User: The target is a bacterial putative undecaprenyl-phosphate N-acetylgalactosaminyl 1-phosphate transferase.

Target sequence: MPPRSVLITKRLIDVVAATIGLSMTLPLYPAIAAAIKLDSKGPVFFKQTRAGRLLPRDPEDNDPTPRCETFTLVKFRTMGIDAEKKTGAVLAQKNDPRVTRIGKFLRKTRLDELPQLWNVLRGDMSLVGPRPERPELLVNFALAIPFFEERMRDVKPGLTGMAQVSLGYTGAIPDDSVLAAFRDTLQNPFELEEAEGALADDLRAKLLFDVAYTAALEDFRSFLETELSVILKTPLIMIKSSGH

Starting binder: MSEKFLKKLFRRALRRLAERSKNPEHLRDIIDDYFDNSDDDDYIVVALALLLKSPDGDNITKEDVDEYLDKVIKK

The two are predicted to dock like this:
Amino acid sequence: MPPRSVLITKRLIDVVAATIGLSMTLPLYPAIAAAIKLDSKGPVFFKQTRAGRLLPRDPEDNDPTPRCETFTLVKFRTMGIDAEKKTGAVLAQKNDPRVTRIGKFLRKTRLDELPQLWNVLRGDMSLVGPRPERPELLVNFALAIPFFEERMRDVKPGLTGMAQVSLGYTGAIPDDSVLAAFRDTLQNPFELEEAEGALADDLRAKLLFDVAYTAALEDFRSFLETELSVILKTPLIMIKSSGH
Amino acid sequence: MSEKFLKKLFRRALRRLAERSKNPEHLRDIIDDYFDNSDDDDYIVVALALLLKSPDGDNITKEDVDEYLDKVIKK
């Protein structure tokens, strides 16, 4: 459990940053809303249930399946209204045909995630934390990857995170990363997918950085150094990489 | 963040995962052995080896990690 000094300071940073971010970006909402409505049929906002903090295990429950809090994530709509009806819950792909024209722009600029600042202000999310996964996919990931649920122990999901600044949003290994030496090993997860594990190897790298972040919260100095580093690096990573 | 700081975080992270395993003392001993003996540049290699070579995280041996490190570092 993080110290109270970490929890209080982290929440203060979250509230201040979300308030400033919303105030600065709220005037864009009418233009973005108009662009979305003119581009395709459907609502301005897209809402999706996401997994948050890991729940304590009930010792009276014989089901060992990990359970997380859930919350409603809000973003601008970037896909057609029937996108998941046909394919179900799938990971985003580069040049995904389900993405609308304005959706491509919003994803490239990450403007589609601006409404998540409301999630931060409400306390569902933090500015910095592990990226929230879909609950139905989380169960499958946790079965395939030992300790995957531990990324969410005593931590809120984040808008950005240590994995994002280290690995990028696509999971691709940056050329200037210390992980570049592992590129062939991680990019050949098909030994796992060819033998059940290619996706698992990529998620294991993300897991490592996610649990390193949660470990940083154990003391105030580690927390503050990590939090500031992720906050400062996030704009740089967004400039270097294409969004999805 | 310095490499000493990152090494500290990864060691702490792996020790936290080990406490959730079926055999915490086994994994903790392996983690501490590698981190005590690794250079500051090798800690990510060690952390990834511990996560990538065991599907359930409890069956990893020192020989498994050594074999993986030898394969990756030679490249």

All structures and binding effects here are computed, not measured.

I only have budget for variants that improve predicted binding. Does the binder with Phe10 to Tyr, Leu48 to Met and Ala49 to Thr qualify?

Reply: It qualifies; predicted binding goes up, and this becomes the parent sequence. On helix 3, Met48 keeps leucine's contacts with target Ala205 and Leu208 and adds Leu179, Phe182, Leu186 and Arg204. Its flexible chain may fill this largely hydrophobic patch better, though the edits share the credit. Tyr10, on helix 1, keeps the same partners, while Thr49 grazes target Phe182.

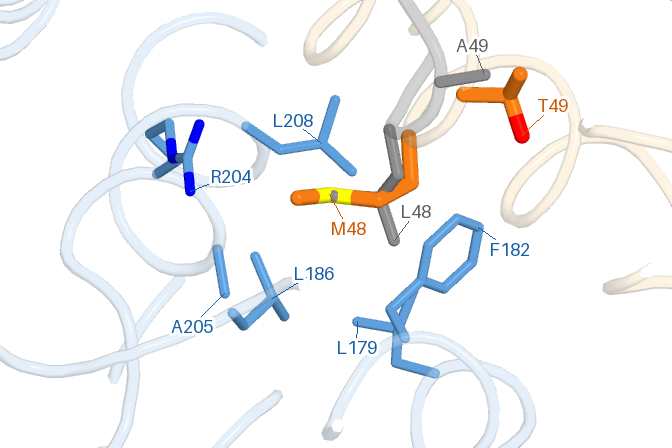
Leu48 to Met and Ala49 to Thr near target Phe182 and Leu208, with old side chains gray, new ones orange and target residues blue. In every panel, a dashed line is a polar contact in that particular model; the description keeps to bonds found in a majority of the models.

User: Describe the change in predicted affinity from Leu9 to Val, Ala13 to Met and Val72 to Phe.

Reply: Predicted affinity falls sharply. Val9 adds target Ala212, Met13 adds Leu208 and Ala212, and Phe72, on helix 4, trades Phe182 for Thr185. However, binder Arg12 loses its salt bridges to target Glu218 and Asp219, perhaps because the added bulk reseats helix 1.

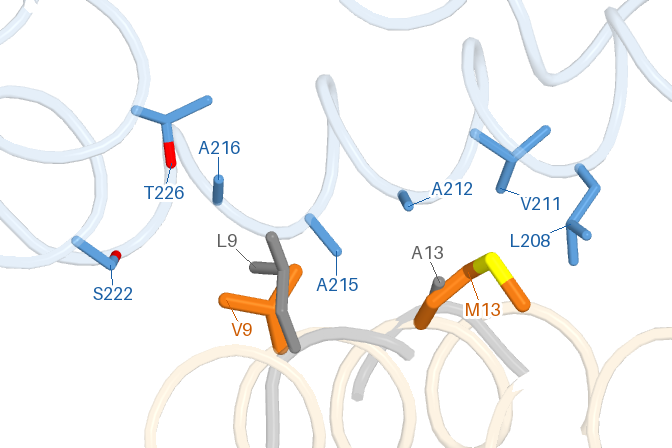
Leu9 to Val and Ala13 to Met near target Leu208, Val211 and Ala212.

User: Give me a call on Met1 to Val, Ser21 to Arg and Thr49 to Ser: keep, cut, or indifferent?

Reply: Cut; predicted binding worsens greatly. Met1 lies against target Glu225, Thr226 and Ser229, a patch the shorter valine only skims. Arg21 meets target Phe147 and Ser49 meets Leu208, but the binder shifts, and its Leu17 leaves target Phe147 and Glu150.

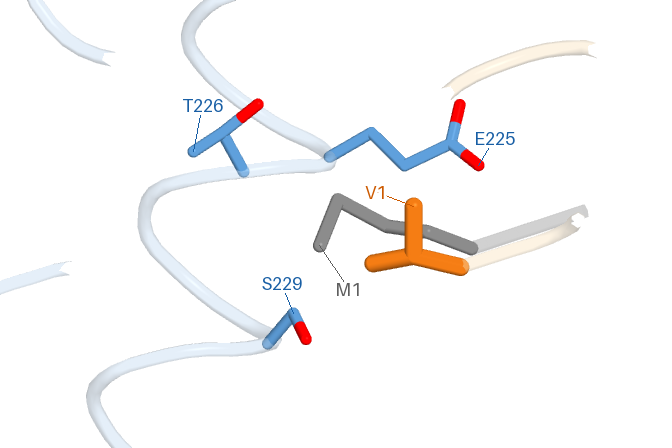
Met1 to Val near target Glu225, Thr226 and Ser229.

User: Would Leu9 to Ser with Tyr10 to Ile be worth keeping for binding purposes?

Reply: No, predicted binding declines. Ser9 touches target Ala212 instead of Ala216, while Ile10 keeps Leu208 but gives up Phe209 and Ala212. Binder Arg12 also loses its salt bridge to target Asp219. The smaller side chains probably cover this nonpolar surface less well.

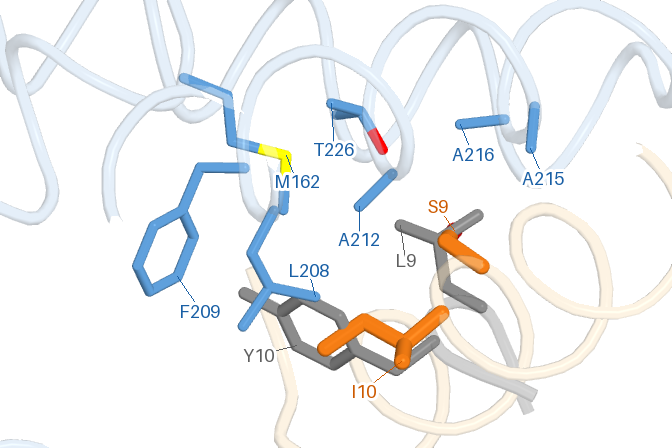
Leu9 to Ser and Tyr10 to Ile near target Leu208, Phe209 and Ala212.

User: Does Tyr10 to Asp with Pro55 to Leu earn a place in my budget?

Reply: It doesn't; predicted binding is flat. Asp10 only brushes target Leu208 and Ala212, while Leu55, on helix 3, keeps Pro146 and adds Arg204. A charge beside hydrophobic residues is usually costly, so either Leu55 compensates or position 10 is more tolerant than it looks.

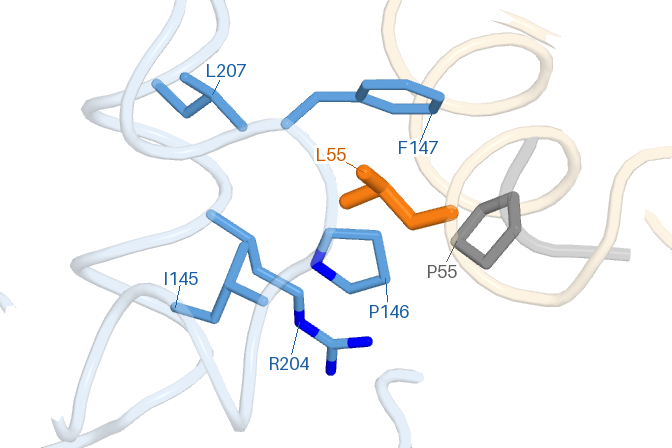
Pro55 to Leu near target Pro146 and Arg204.

User: How does predicted affinity change with Met1 to Lys, Phe5 to His and Tyr68 to Trp?

Reply: It falls. Lys1 finds no lasting partner, and Trp68, on helix 4, stays against target Phe182 and Thr185 but lacks tyrosine's hydrogen bond to Thr185. His5 gains a hydrogen bond to target Glu225, which apparently cannot offset the losses.

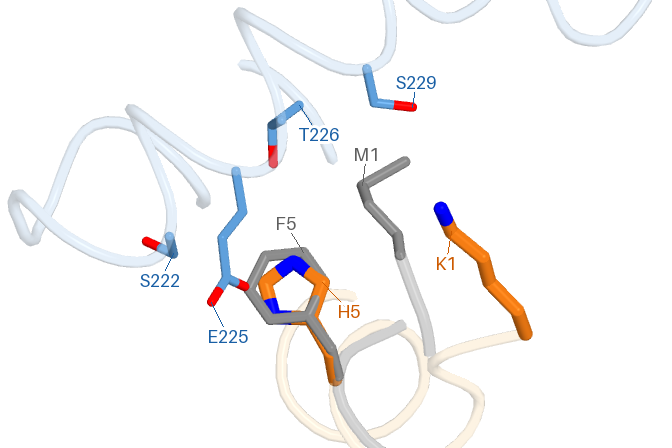
Phe5 to His and Met1 to Lys near target Ser222, Glu225 and Ser229.

User: Keep, cut, or indifferent on Leu9 to Phe with Arg12 to Phe?

Reply: Cut; predicted binding is far worse, and the binder cannot be placed reliably. In the parent sequence, Leu9 rests on target Ala216, while Arg12 pairs with Glu218 and Asp219 and hydrogen-bonds to Ser222 and the Ala215 backbone. Phenylalanine can make none of those polar bonds and may be too bulky at position 9.

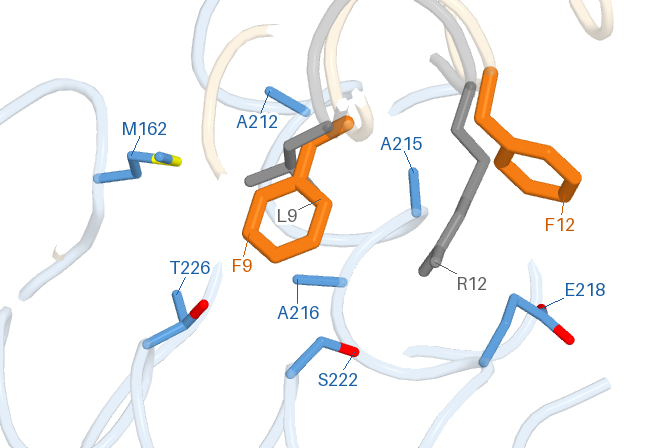
Leu9 to Phe and Arg12 to Phe near target Ala216 and Glu218.

User: If Phe5 to Met and Leu9 to Tyr were adopted, would they be worth keeping?

Reply: No, predicted binding declines steeply. Met5 keeps target Glu225 but loses Ser222. Tyr9 reaches Ser222 and hydrogen-bonds to Thr226, yet binder Met1, Tyr10 and Arg12 each lose a contact. A ring at position 9 may disturb its neighbours.

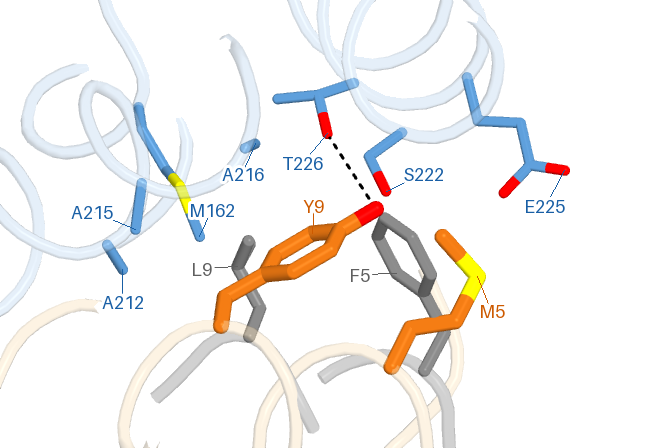
Leu9 to Tyr and Phe5 to Met near target Ser222, Glu225 and Thr226.

User: Does Leu9 to Arg with Ile44 to Val qualify as an improvement?

Reply: It doesn't; predicted binding drops heavily, and the modelled arrangement is too uncertain to read contacts from. Arginine plausibly suits the nonpolar spot at target Ala216 poorly. Valine also shortens a helix 3 side chain that touches target Val178, Leu179 and Phe209.

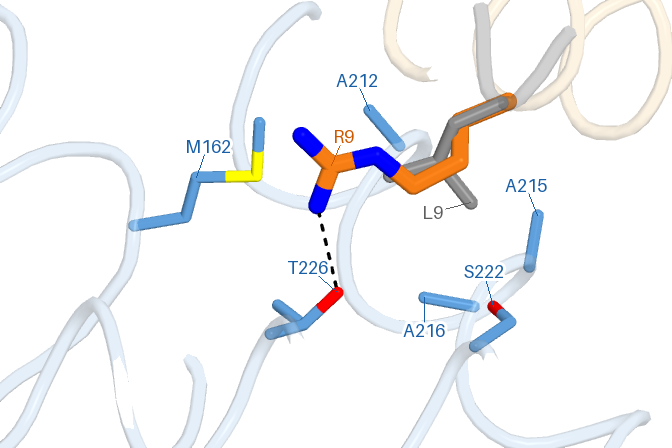
Leu9 to Arg near target Ala212 and Ala216.

User: Describe the predicted effect of Met48 to Lys with Leu51 to His.

Reply: Predicted affinity falls sharply. Lys48 holds none of methionine's contacts, and His51 trades target Leu208 for Arg204. Burying a charge among hydrophobic residues is expensive, which probably explains why lysine fails to settle there despite its similar length.

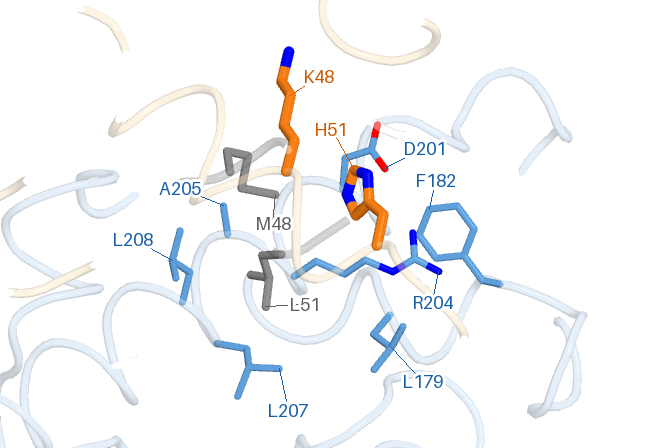
Met48 to Lys and Leu51 to His near target Phe182, Arg204 and Leu208.

User: What is your call on Arg20 to Ala, Met48 to Gln and Leu52 to Gln?

Reply: Cut; predicted binding worsens. Ala20, on helix 1, escapes the like charge of target Arg153 but forfeits the salt bridge to Glu150. Gln48 retains only target Leu179 and Phe182, and Gln52 loses Arg204. This again suggests that the patch prefers nonpolar partners, although the lost salt bridge may contribute.

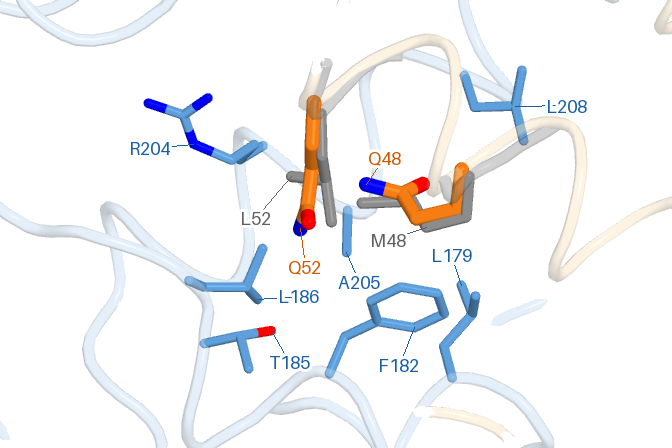
Met48 to Gln and Leu52 to Gln near target Leu179, Phe182 and Arg204.

User: Would Val45 to Ile with Ser54 to Phe be worth adopting?

Reply: Yes, predicted binding improves, and this becomes the parent sequence. Ile45 keeps target Phe182 and also reaches Val178. Phe54 settles against target Phe147, which serine only grazed, and binder Ile44 and Ala47 pick up target Leu208. Both edits add hydrophobic surface to helix 3, and either could account for the gain.

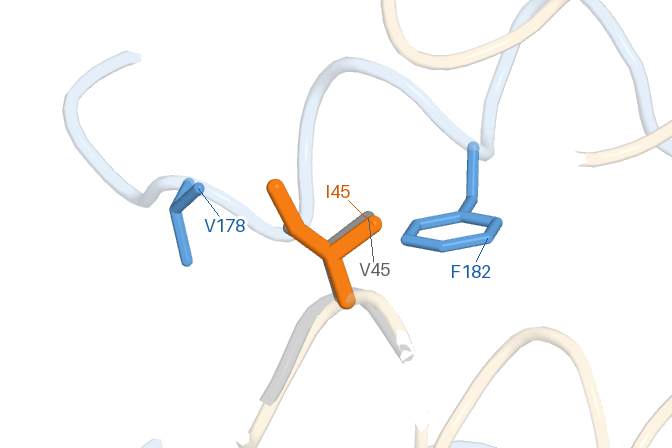
Val45 to Ile near target Val178 and Phe182.

User: Do Leu9 to Val, Pro55 to Tyr and Tyr68 to Phe together justify the budget?

Reply: They don't; predicted binding is flat. Val9 keeps target Ala212 and Ala216 but loses Met162 and Ala215, which leucine reaches in the current parent sequence. Phe68 lacks the hydroxyl that bonds to target Thr185, while Tyr55 adds Ile145 and Arg204. Gains and losses may cancel.

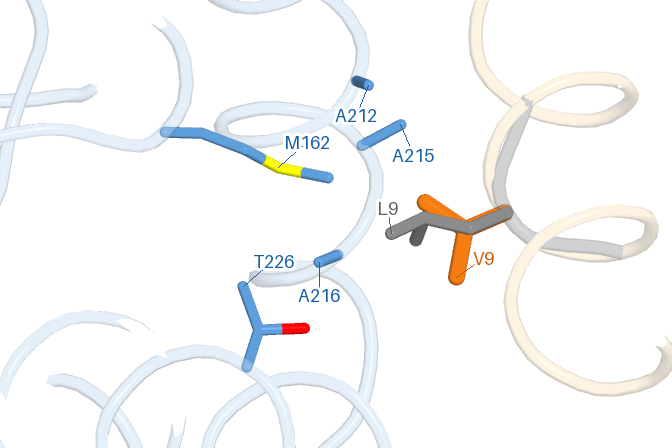
Leu9 to Val near target Met162, Ala212 and Ala216.

User: What happens to predicted affinity with Met1 to His, Arg12 to Phe and Val72 to Leu?

Reply: It falls. Phe12 still lies against target Ala215 and Glu218, but arginine's salt bridges and hydrogen bonds are gone, a likely cost. His1 also loses target Ser229, while Leu72 stays on Phe182.

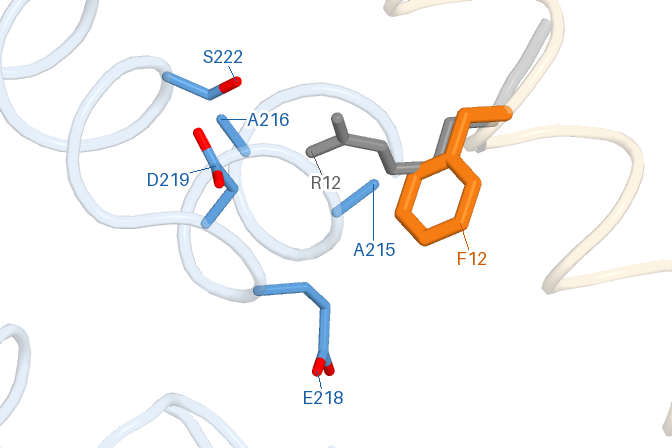
Arg12 to Phe near target Ala215, Glu218 and Asp219.

User: Keep, cut, or indifferent on Met1 to Thr, Leu51 to Val and Val72 to Gln?

Reply: Cut; predicted binding worsens. Thr1 only skims target Glu225 and Ser229, Val51 keeps Leu208 but loses Leu207, and Gln72 brings a polar group to Phe182. Binder Ile44 and Ile45 also lose contacts, suggesting that helix 3 sits less snugly.

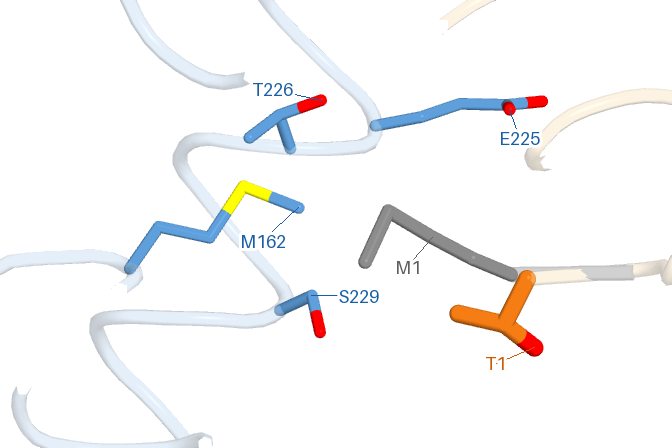
Met1 to Thr near target Glu225, Thr226 and Ser229.

User: Would Leu17 to Ile with Lys75 to Gln be worth keeping?

Reply: Not especially; predicted binding barely changes. Ile17, on helix 1, keeps target Val211 and exchanges Glu150 for Phe147, seemingly an even trade. At the binder's tail, Gln75 brushes target Ala181 and Asp184, where lysine has no steady partner.

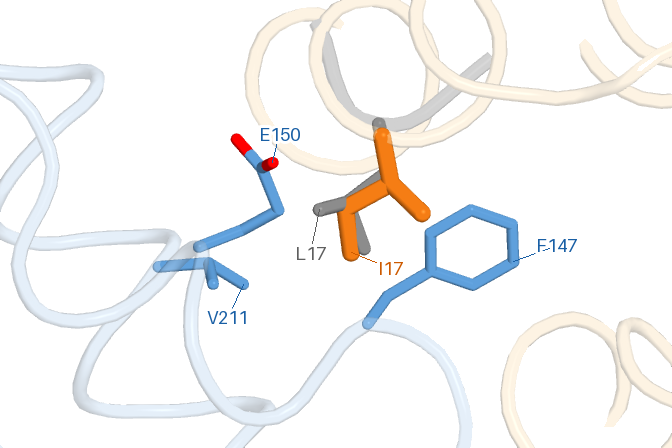
Leu17 to Ile near target Phe147, Glu150 and Val211.

User: Does Ile44 to Leu with Asp56 to Gln qualify for the budget?

Reply: It doesn't; predicted binding is flat. Leu44 loses target Leu208 but keeps Val178, Leu179 and Phe209, so either hydrophobic shape seems to serve. Position 56 stays clear of the target with either residue.

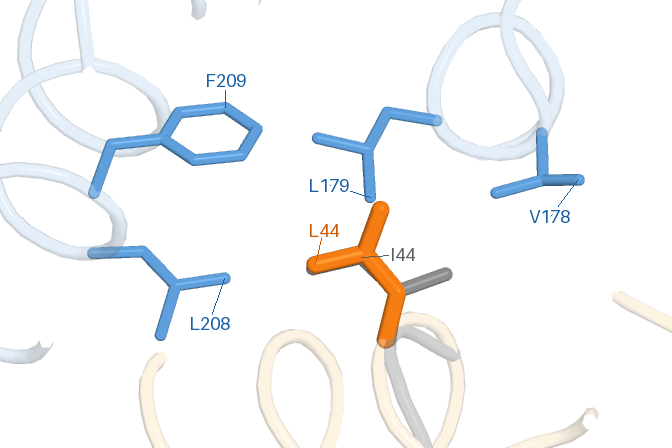
Ile44 to Leu near target Val178, Leu179 and Leu208.

User: Describe the change in predicted affinity from Ile44 to Leu with Lys75 to Gln.

Reply: Predicted affinity holds steady. Leu44 again gives up only target Leu208. Gln75 hydrogen-bonds to the backbone of target Ala181 with no evident benefit, perhaps because water serves as well at the interface's edge.

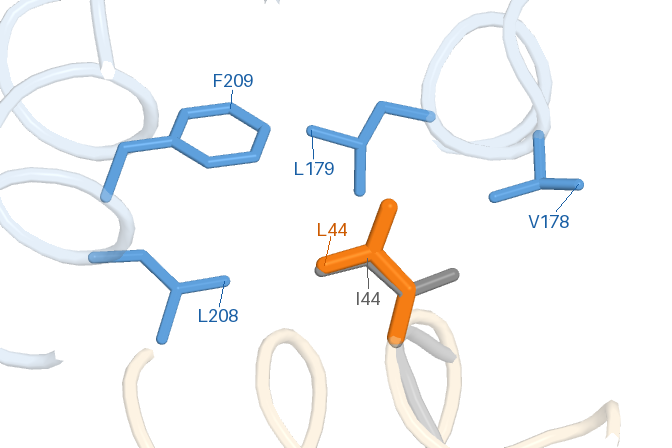
Ile44 to Leu near target Leu179, Leu208 and Phe209.

User: Which design comes out best, and what does this target want?

Reply: The best carries Phe10 to Tyr, Val45 to Ile, Leu48 to Met, Ala49 to Thr and Ser54 to Phe. It is predicted to bind better than the start, with a confidently modelled interface.

Final binder: MSEKFLKKLYRRALRRLAERSKNPEHLRDIIDDYFDNSDDDDYIIVAMTLLLKFPDGDNITKEDVDEYLDKVIKK

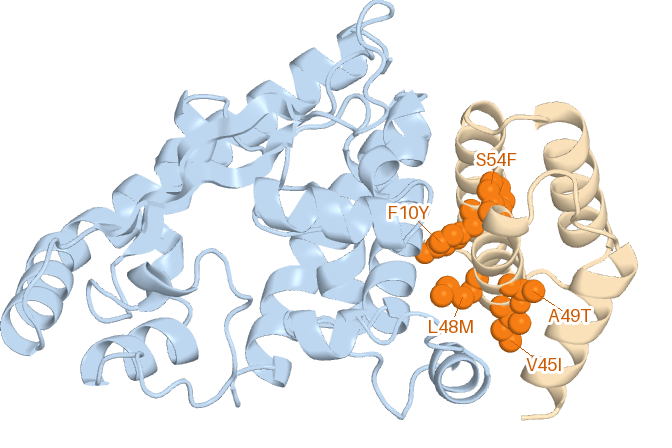
The whole final complex, with the target pale blue, the binder pale orange and changed side chains as orange spheres.

The predictions favor a hydrophobic face on binder helix 3: Met48 between target Phe182 and Leu208, flanked by Ile or Leu at 44, Ile45, Leu51 and Leu52, with Phe54 against target Phe147. On helix 1, they favor Arg12 facing target Glu218 and Asp219, a modest aliphatic residue at 9, and Leu or Ile at 17. Binder Arg16 and Arg20 add salt bridges, and Met1 and Val72 seem worth retaining, since every variant replacing either fares worse. Positions 10, 55, 56 and 75 appear more forgiving.

The predictions disfavor polar or charged residues at 48, rings or arginine at 9, and phenylalanine at 12. Because every variant combines edits, each of these preferences is an inference.